Interviewer: What is the target, and where does the binder sit?

Designer: It is a winged helix DNA-binding domain-containing protein from Actinomycetes. The binder, a nanobody, covers a patch of strands, loops and neighbouring helices. All structures and binding effects here come from computation rather than measurement.

Interviewer: The target sequence is: MADAAIDPLLVDPTRLSIVSLLSSSRWVEFGFVRDTVALSDSALSKQISKLSDHGYVEVERGYVGKRPRTWISLSEAGRAALLDHVAALQAIVDRSQQAGESRDEGRSPPRAPGPPRPAGRPAPA

The starting nanobody is: EVQLVESGGGLVQPGGSLRLSCAASGFTLGMEGMSWVRQAPGKGLEWVATIMPGSNRISYVDSVQGRFTISRDNAKKSLYLQMNSLRAEDTAVYYCARMDRPYLSGLDGLDKRGQGTLVTVSS

Predicted structure:
């Protein structure tokens, strides 16, 4: 339970980019999202539908004069999912760095040449 | 708590200019859509201008297009309305307002406004 899990929906870099953009503003216009993440209308619509089906985004129609506009916002569940996903990625990086530091410390003669240890050839590796 | 405080109103002659300011607190100005609305004496509220966050979307009512400029400074937590070529019909109390729903024009979708600042355009 304590390991924040990688979110399978947000592993896709396009969906992660969309969700990250949506985290910066309460409402973002569909066309602005499309242009920023460099997708076609149909490709973005499919991505928004997937995110909406998982409850991560909300879609609202609005108007500019008589022209309909589609606005997208990140739901509270989507914001939490983004933060959890980022935390999971950070935890992976942190564990790798801690393992590397432990290995370095075990080898460390900064002053003594270390002939006594045959190079454990691979630090398990 | 959300607060919006308008300032910069005053008496000005036709053809003159004023710059209105709106100090925002209690929320992140750069994340929200913001509007200016006005109420002329004895009239209802009229939408004037909107600026949306994270995009280049700015919209004006036709009667002020080309004369008024909405802008904001997120670091100073302030919204502005530069009003040029003022006319008698621009006389009103001006309010800044925060957008609750994403309507780029009109009065719909606004959930907070300040107490207003009076602009009088008169000879």
């Amino acid at each position: 339970m304590a390991d924040a899990a990688i979110d399978p929906l947000l592993v896709d870099p396009t969906r992660l980019s969309i969700v990250s953009l949506l985290s910066s503003s309460r409402w973002v216009e569909f066309g602005f999202v499309r242009d920023t993440v460099a997708l076609s209308d149909s490709a973005l619509s499919k991505q928004i539908s997937k995110l909406s089906d998982h409850g991560y985004v909300e879609v609202e129609r609005g108007y500019v004069g008589k022209r309909p506009r589609t606005w997208i916002s990140l739901s509270e569940a989507g914001r939490a999912a983004l933060l959890d996903h980022v935390a999971a990625l950070q935890a992976i990086v942190d564990r790798s760095q801690q393992a590397g530091e432990s290995r370095d410390e075990g080898r460390s003669p900064p002053r003594a040449p270390g002939p006594p240890r045959p190079a454990g050839r691979p630090a398990p590796a | 708590e959300v607060q919006l405080v308008e300032s910069g109103g005053g008496l000005v002659q036709p053809g003159g200019s004023l710059r209105l300011s709106c100090a925002a607190s209690g929320f992140t100005l750069g994340m929200e859509g913001m509007s200016w609305v006005r109420q002329a004496p004895g009239k209802g509220l009229e939408w004037v201008a909107t600026i949306m966050p994270g995009s280049n979307r700015i919209s004006y009512v036709d009667s002020v297009q080309g004369r008024f400029t909405i802008s904001r400074d997120n670091a100073k937590k302030s919204l502005y309305l530069q009003m040029n070529s003022l006319r008698a019909e621009d006389t009103a109390v001006y309010y800044c307002a925060r957008m609750d729903r994403p309507y780029l024009s009109g009065l719909d979708g606004l959930d907070k406004r300040g107490q207003g600042t009076l602009v009088t355009v008169s000879s």

Numbering is sequential along each chain, with no antibody scheme. Binder M31, in CDR1, rests against target S24 and S25 and shares a backbone hydrogen bond with target R26. Would M31K hurt the binder's grip?

Designer: Yes, it is predicted to weaken binding, so the starting design remains the parent, the best so far. The variant has no reliable pose. A charged lysine may be a poor substitute for methionine's nonpolar contact.

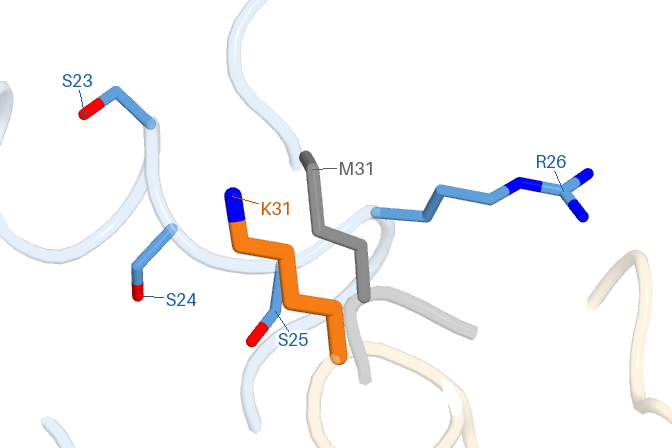
M31K near target S23, S24, S25 and R26, with the old side chain gray, the new one orange and target residues blue. The close-ups each come from a single predicted structure, whose polar contacts are dashed; the discussion ignores those that don't recur across predictions.

Interviewer: Binder R101, in CDR3, only grazes target W27 and E60. What does R101E do to binding?

Designer: Decline, by prediction, and the parent stays. No dependable pose emerges, but an acid placed near target E60 would probably be repelled.

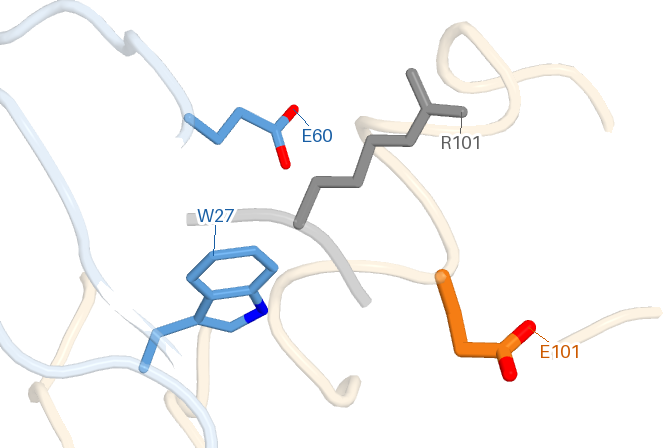
R101E laid onto the parent's pose, beside target W27 and E60.

Interviewer: Binder N56, in CDR2, has no steady target contact. With N56Q, would the complex be more or less stable?

Designer: Far more stable in the model, and this becomes the parent. Q56 hydrogen-bonds to target S25 and the backbone of W27 and E29, and lies against V28 and F32. One extra methylene apparently brings the amide within reach. Elsewhere, binder R57 meets target V64, binder Y103 meets target Y63, and binder P102 trades its backbone hydrogen bond to target W71 for one with Y63.

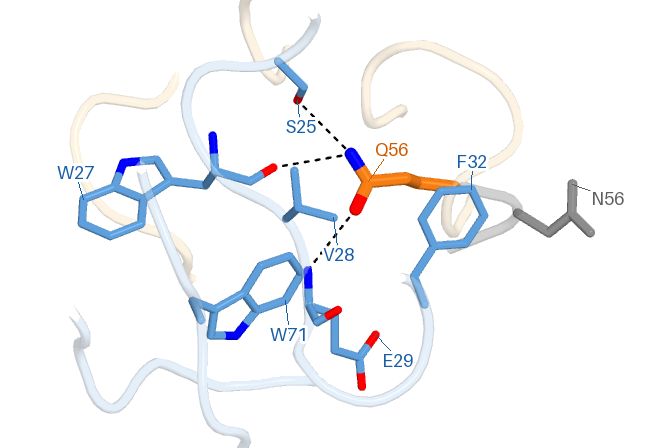
N56Q among target S25, W27, V28, E29, F32 and W71.

Interviewer: Binder R57, also in CDR2, forms a salt bridge with target E29 and touches V64, but sits near the like-charged R69. Is R57Y a gain or a loss?

Designer: A predicted loss, so it is dropped. Tyrosine contacts target V64 and R69, but the salt bridge goes, as does the hydrogen bond from binder S105 to target G65. Pairing with E29 seems to outweigh any repulsion from R69.

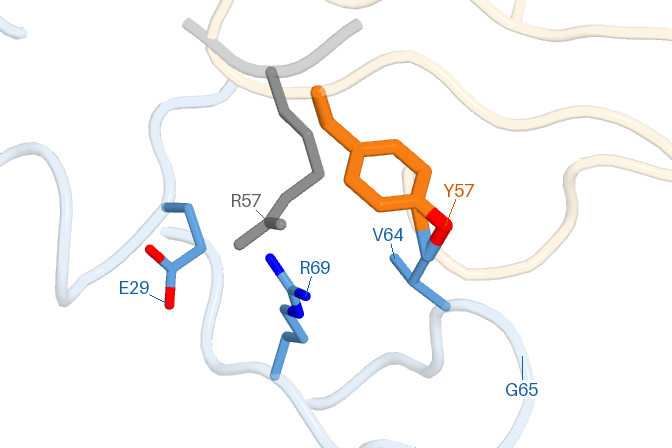
R57Y with target E29, V64, G65 and R69.

Interviewer: In this parent, binder R101 makes a salt bridge with target E60. Would R101Y loosen the grip?

Designer: Yes, predicted binding is far weaker, and arginine stays. The pose is uncertain, but a neutral ring cannot supply the charge that pairs with E60.

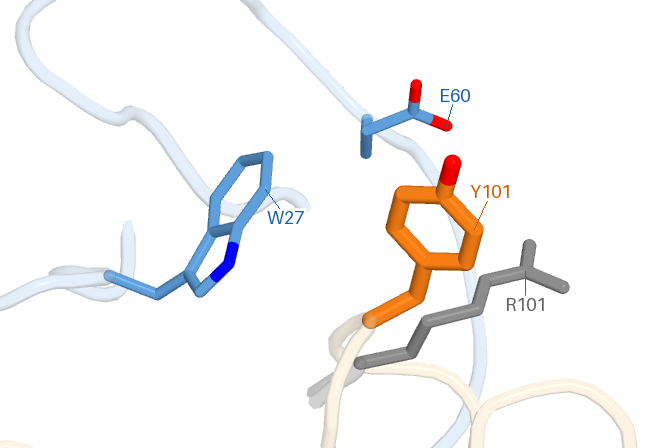
R101Y beside target W27 and E60.

Interviewer: Binder P102, in CDR3, nestles against target W27 and W71 and bonds backbone to backbone with Y63. Sum up the effect of P102R.

Designer: A steep predicted decline, so proline is kept. The variant cannot be placed with confidence. Proline's compact ring probably fits the tryptophans and holds the loop in shape, which a long, flexible arginine would do poorly.

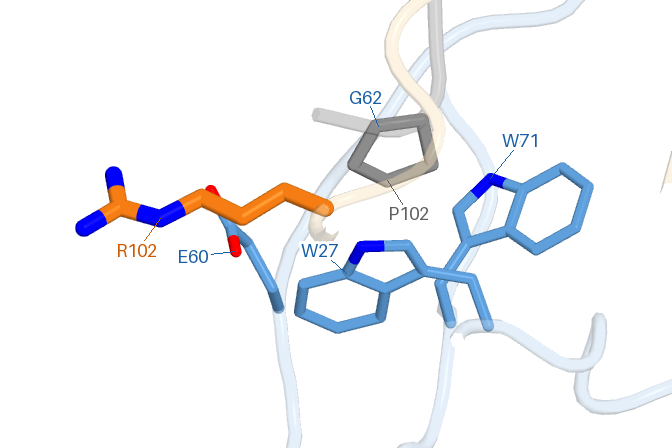
P102R laid onto the parent's pose, with target W27, E60, G62 and W71.

Interviewer: Binder L29, in CDR1, makes no lasting contact with the target. Does L29F leave the complex more or less stable?

Designer: More stable, as computed, so the parent now carries L29F/N56Q. F29 has no steady contact either, so the effect looks indirect. Binder E32, M52 and Y103 gain contacts with target R26, W27 and G62, respectively. The larger ring may brace the loops from within the nanobody.

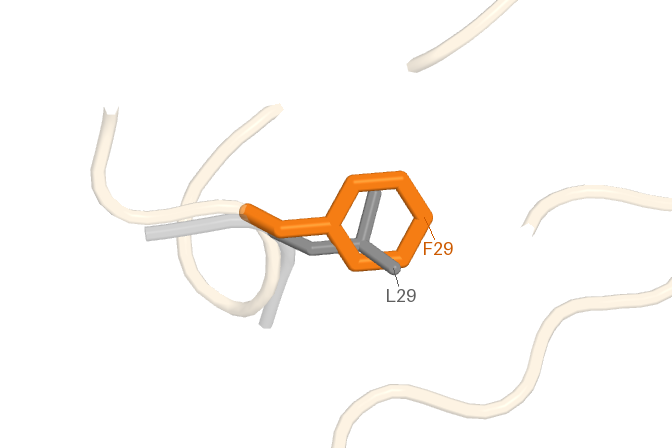
L29F, with no target residue close enough to be drawn.

Interviewer: Binder R101 now lies against target E60 as well as pairing with its charge. Is R101D a gain or a loss, in your view?

Designer: A large predicted loss, and the parent stands. There is no trustworthy pose, but aspartate presumably turns attraction to E60 into repulsion, consistent with the glutamate design.

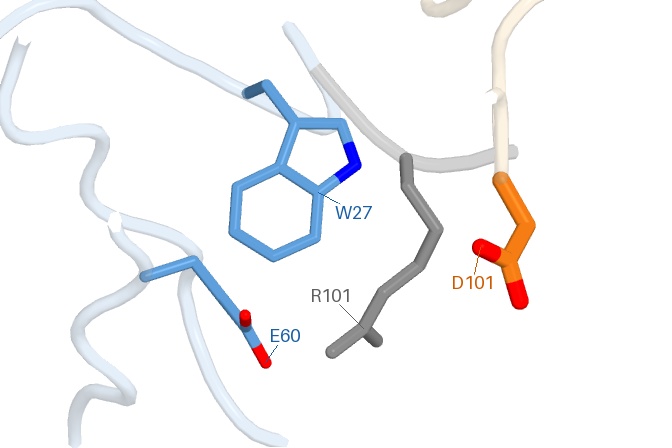
R101D laid onto the parent's pose, near target W27 and E60.

Interviewer: Binder D100 forms a salt bridge with target R26 and backbone hydrogen bonds to R26 and W27. Binder R101 pairs with target E60, and binder P102 contacts target W27, E60, Y63 and W71. Would D100E/R101H/P102M hurt binding?

Designer: Yes, it is expected to weaken it greatly, and the design is set aside. It has no reliable pose, and the blame cannot be divided. Lengthening the acid, giving up a dependable positive charge and freeing the backbone could each contribute.

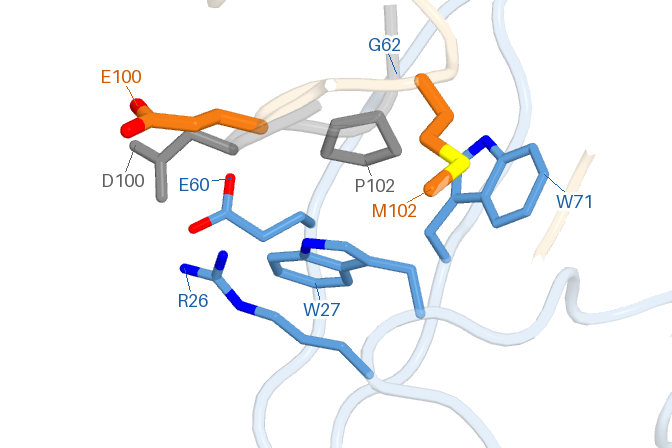
D100E and P102M from the triple mutant, laid onto the parent's pose with target R26, W27, E60, G62 and W71.

Interviewer: Binder G54, in CDR2, just brushes target S25 and F32. Give the binding consequence of G54A.

Designer: None, or nearly none, by prediction, so the parent keeps glycine. Alanine only skims target S24, S25 and F32. There seems to be room for a methyl group, but little for it to do.

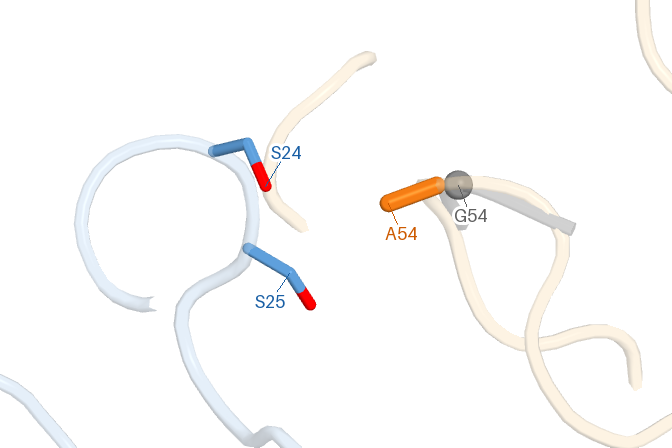
G54A next to target S24 and S25.

Interviewer: Binder R57 still pairs with target E29, touches V64 and lies near R69. If R57Y goes into the parent that now has F29, is the complex more or less stable?

Designer: Less stable in the model, so R57 stays. Tyrosine touches target V64, R69 and W71, binder W47 reaches target G65, and binder D62 gains a salt bridge with target K66. These additions apparently cannot repay the loss of the E29 salt bridge and of binder S105's hydrogen bond to G65.

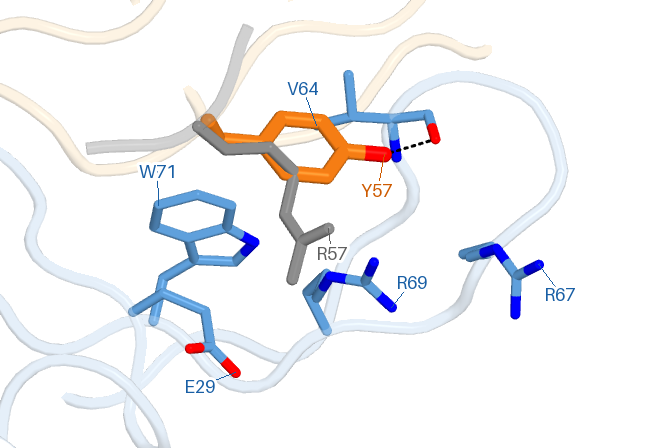
R57Y with target E29, V64, R67, R69 and W71.

Interviewer: Binder Q56 hydrogen-bonds to the backbone of target W27 and E29 and leans on V28 and F32. Would you call Q56I a gain or a loss?

Designer: A large computed loss, so glutamine remains. Isoleucine keeps only the F32 contact, and binder P102 and S105 lose their hydrogen bonds to the target backbone. A branched hydrocarbon has nothing to offer the polar groups that the amide reaches, which likely explains the drop.

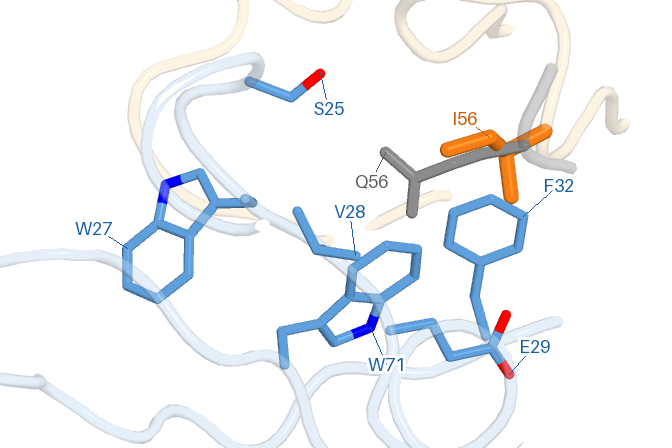
Q56I among target S25, W27, V28, E29, F32 and W71.

Interviewer: Binder S59, in CDR2, grazes target V64. In CDR3, binder Y103 rests on target G62 and Y63, while binder L104 touches target V64 and W71 and shares a backbone hydrogen bond with Y63. Would S59V/Y103N/L104M hurt the grip?

Designer: No, it is predicted to improve it, and all three mutations join the parent. V59 still only grazes V64, N103 keeps just a faint contact with Y63, and M104 retains leucine's partners. Flexible methionine might fit more comfortably, but the contacts do not explain the gain, and no single mutation can take the credit.

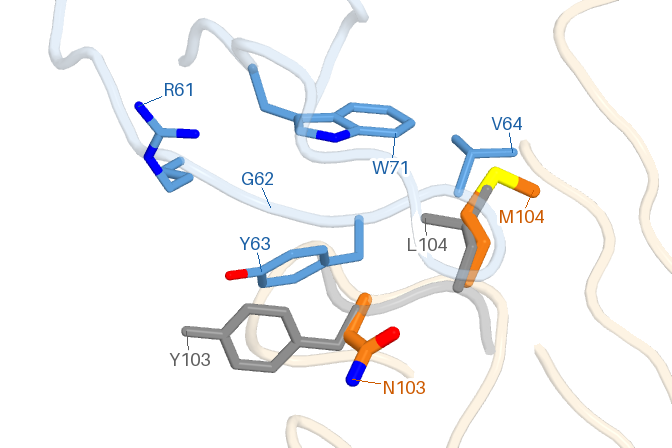
L104M and Y103N from the triple mutant, with target R61, G62, Y63, V64 and W71.

Interviewer: Binder M104 sits against target V64 and W71, its backbone bonded to that of Y63. A verdict on M104W?

Designer: Decline, in the prediction, so methionine stays. Tryptophan still meets V64 and W71, but the Y63 bond disappears, as does binder Q56's bond to target S25. Binder V59 and M99 gain contacts, while binder R98 comes near the like-charged target R26. The bulky ring probably shifts the interface out of alignment.

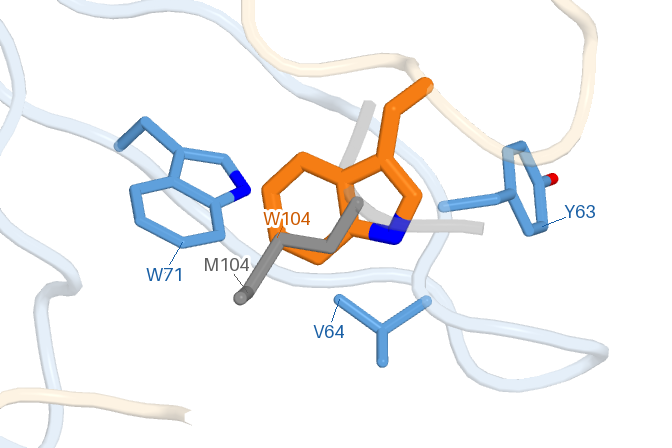
M104W with target Y63, V64 and W71.

Interviewer: Here binder Q56 hydrogen-bonds to target S25 and the W27 backbone, and touches V28 and F32. Would Q56Y make the complex more or less stable?

Designer: Far less stable, as modelled, and the parent is unchanged. Tyrosine retains only the F32 contact. Taken with asparagine and isoleucine, this suggests that the spot needs an amide at glutamine's length.

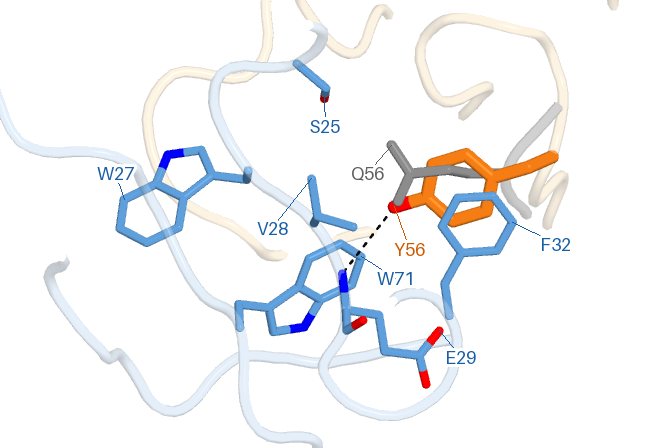
Q56Y among target S25, W27, V28, E29, F32 and W71.

Interviewer: Which design is best overall?

Designer: The one carrying L29F/N56Q/S59V/Y103N/L104M. It is predicted to bind far better than the start, and its interface is modelled with confidence. Its sequence is: EVQLVESGGGLVQPGGSLRLSCAASGFTFGMEGMSWVRQAPGKGLEWVATIMPGSQRIVYVDSVQGRFTISRDNAKKSLYLQMNSLRAEDTAVYYCARMDRPNMSGLDGLDKRGQGTLVTVSS

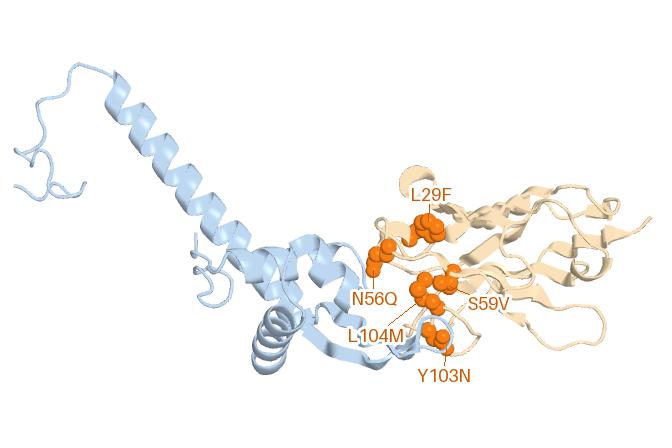
The whole final complex, with the target pale blue, the binder pale orange and side chains that differ from the start as orange spheres.

Interviewer: What does this target want from a binder?

Designer: The predictions favor glutamine at binder position 56, reaching target S25 and the W27 backbone. They favor complementary charges, with binder R57 and R101 facing target E29 and E60. Binder E32 and D100 pair with target R26, though neither is varied alone.

For nonpolar contact, they favor binder M31 against target S24 and S25, proline at 102 against target W27 and W71, and methionine or leucine at 104 against target V64 and W71. The backbones at 102 and 104 both bond to target Y63. Behind the interface, phenylalanine is preferred to leucine at binder position 29.

In the binder, they argue against lysine at 31, tyrosine at 57, acids or tyrosine at 101, arginine at 102, tryptophan at 104, and a shorter, purely nonpolar or aromatic side chain at 56.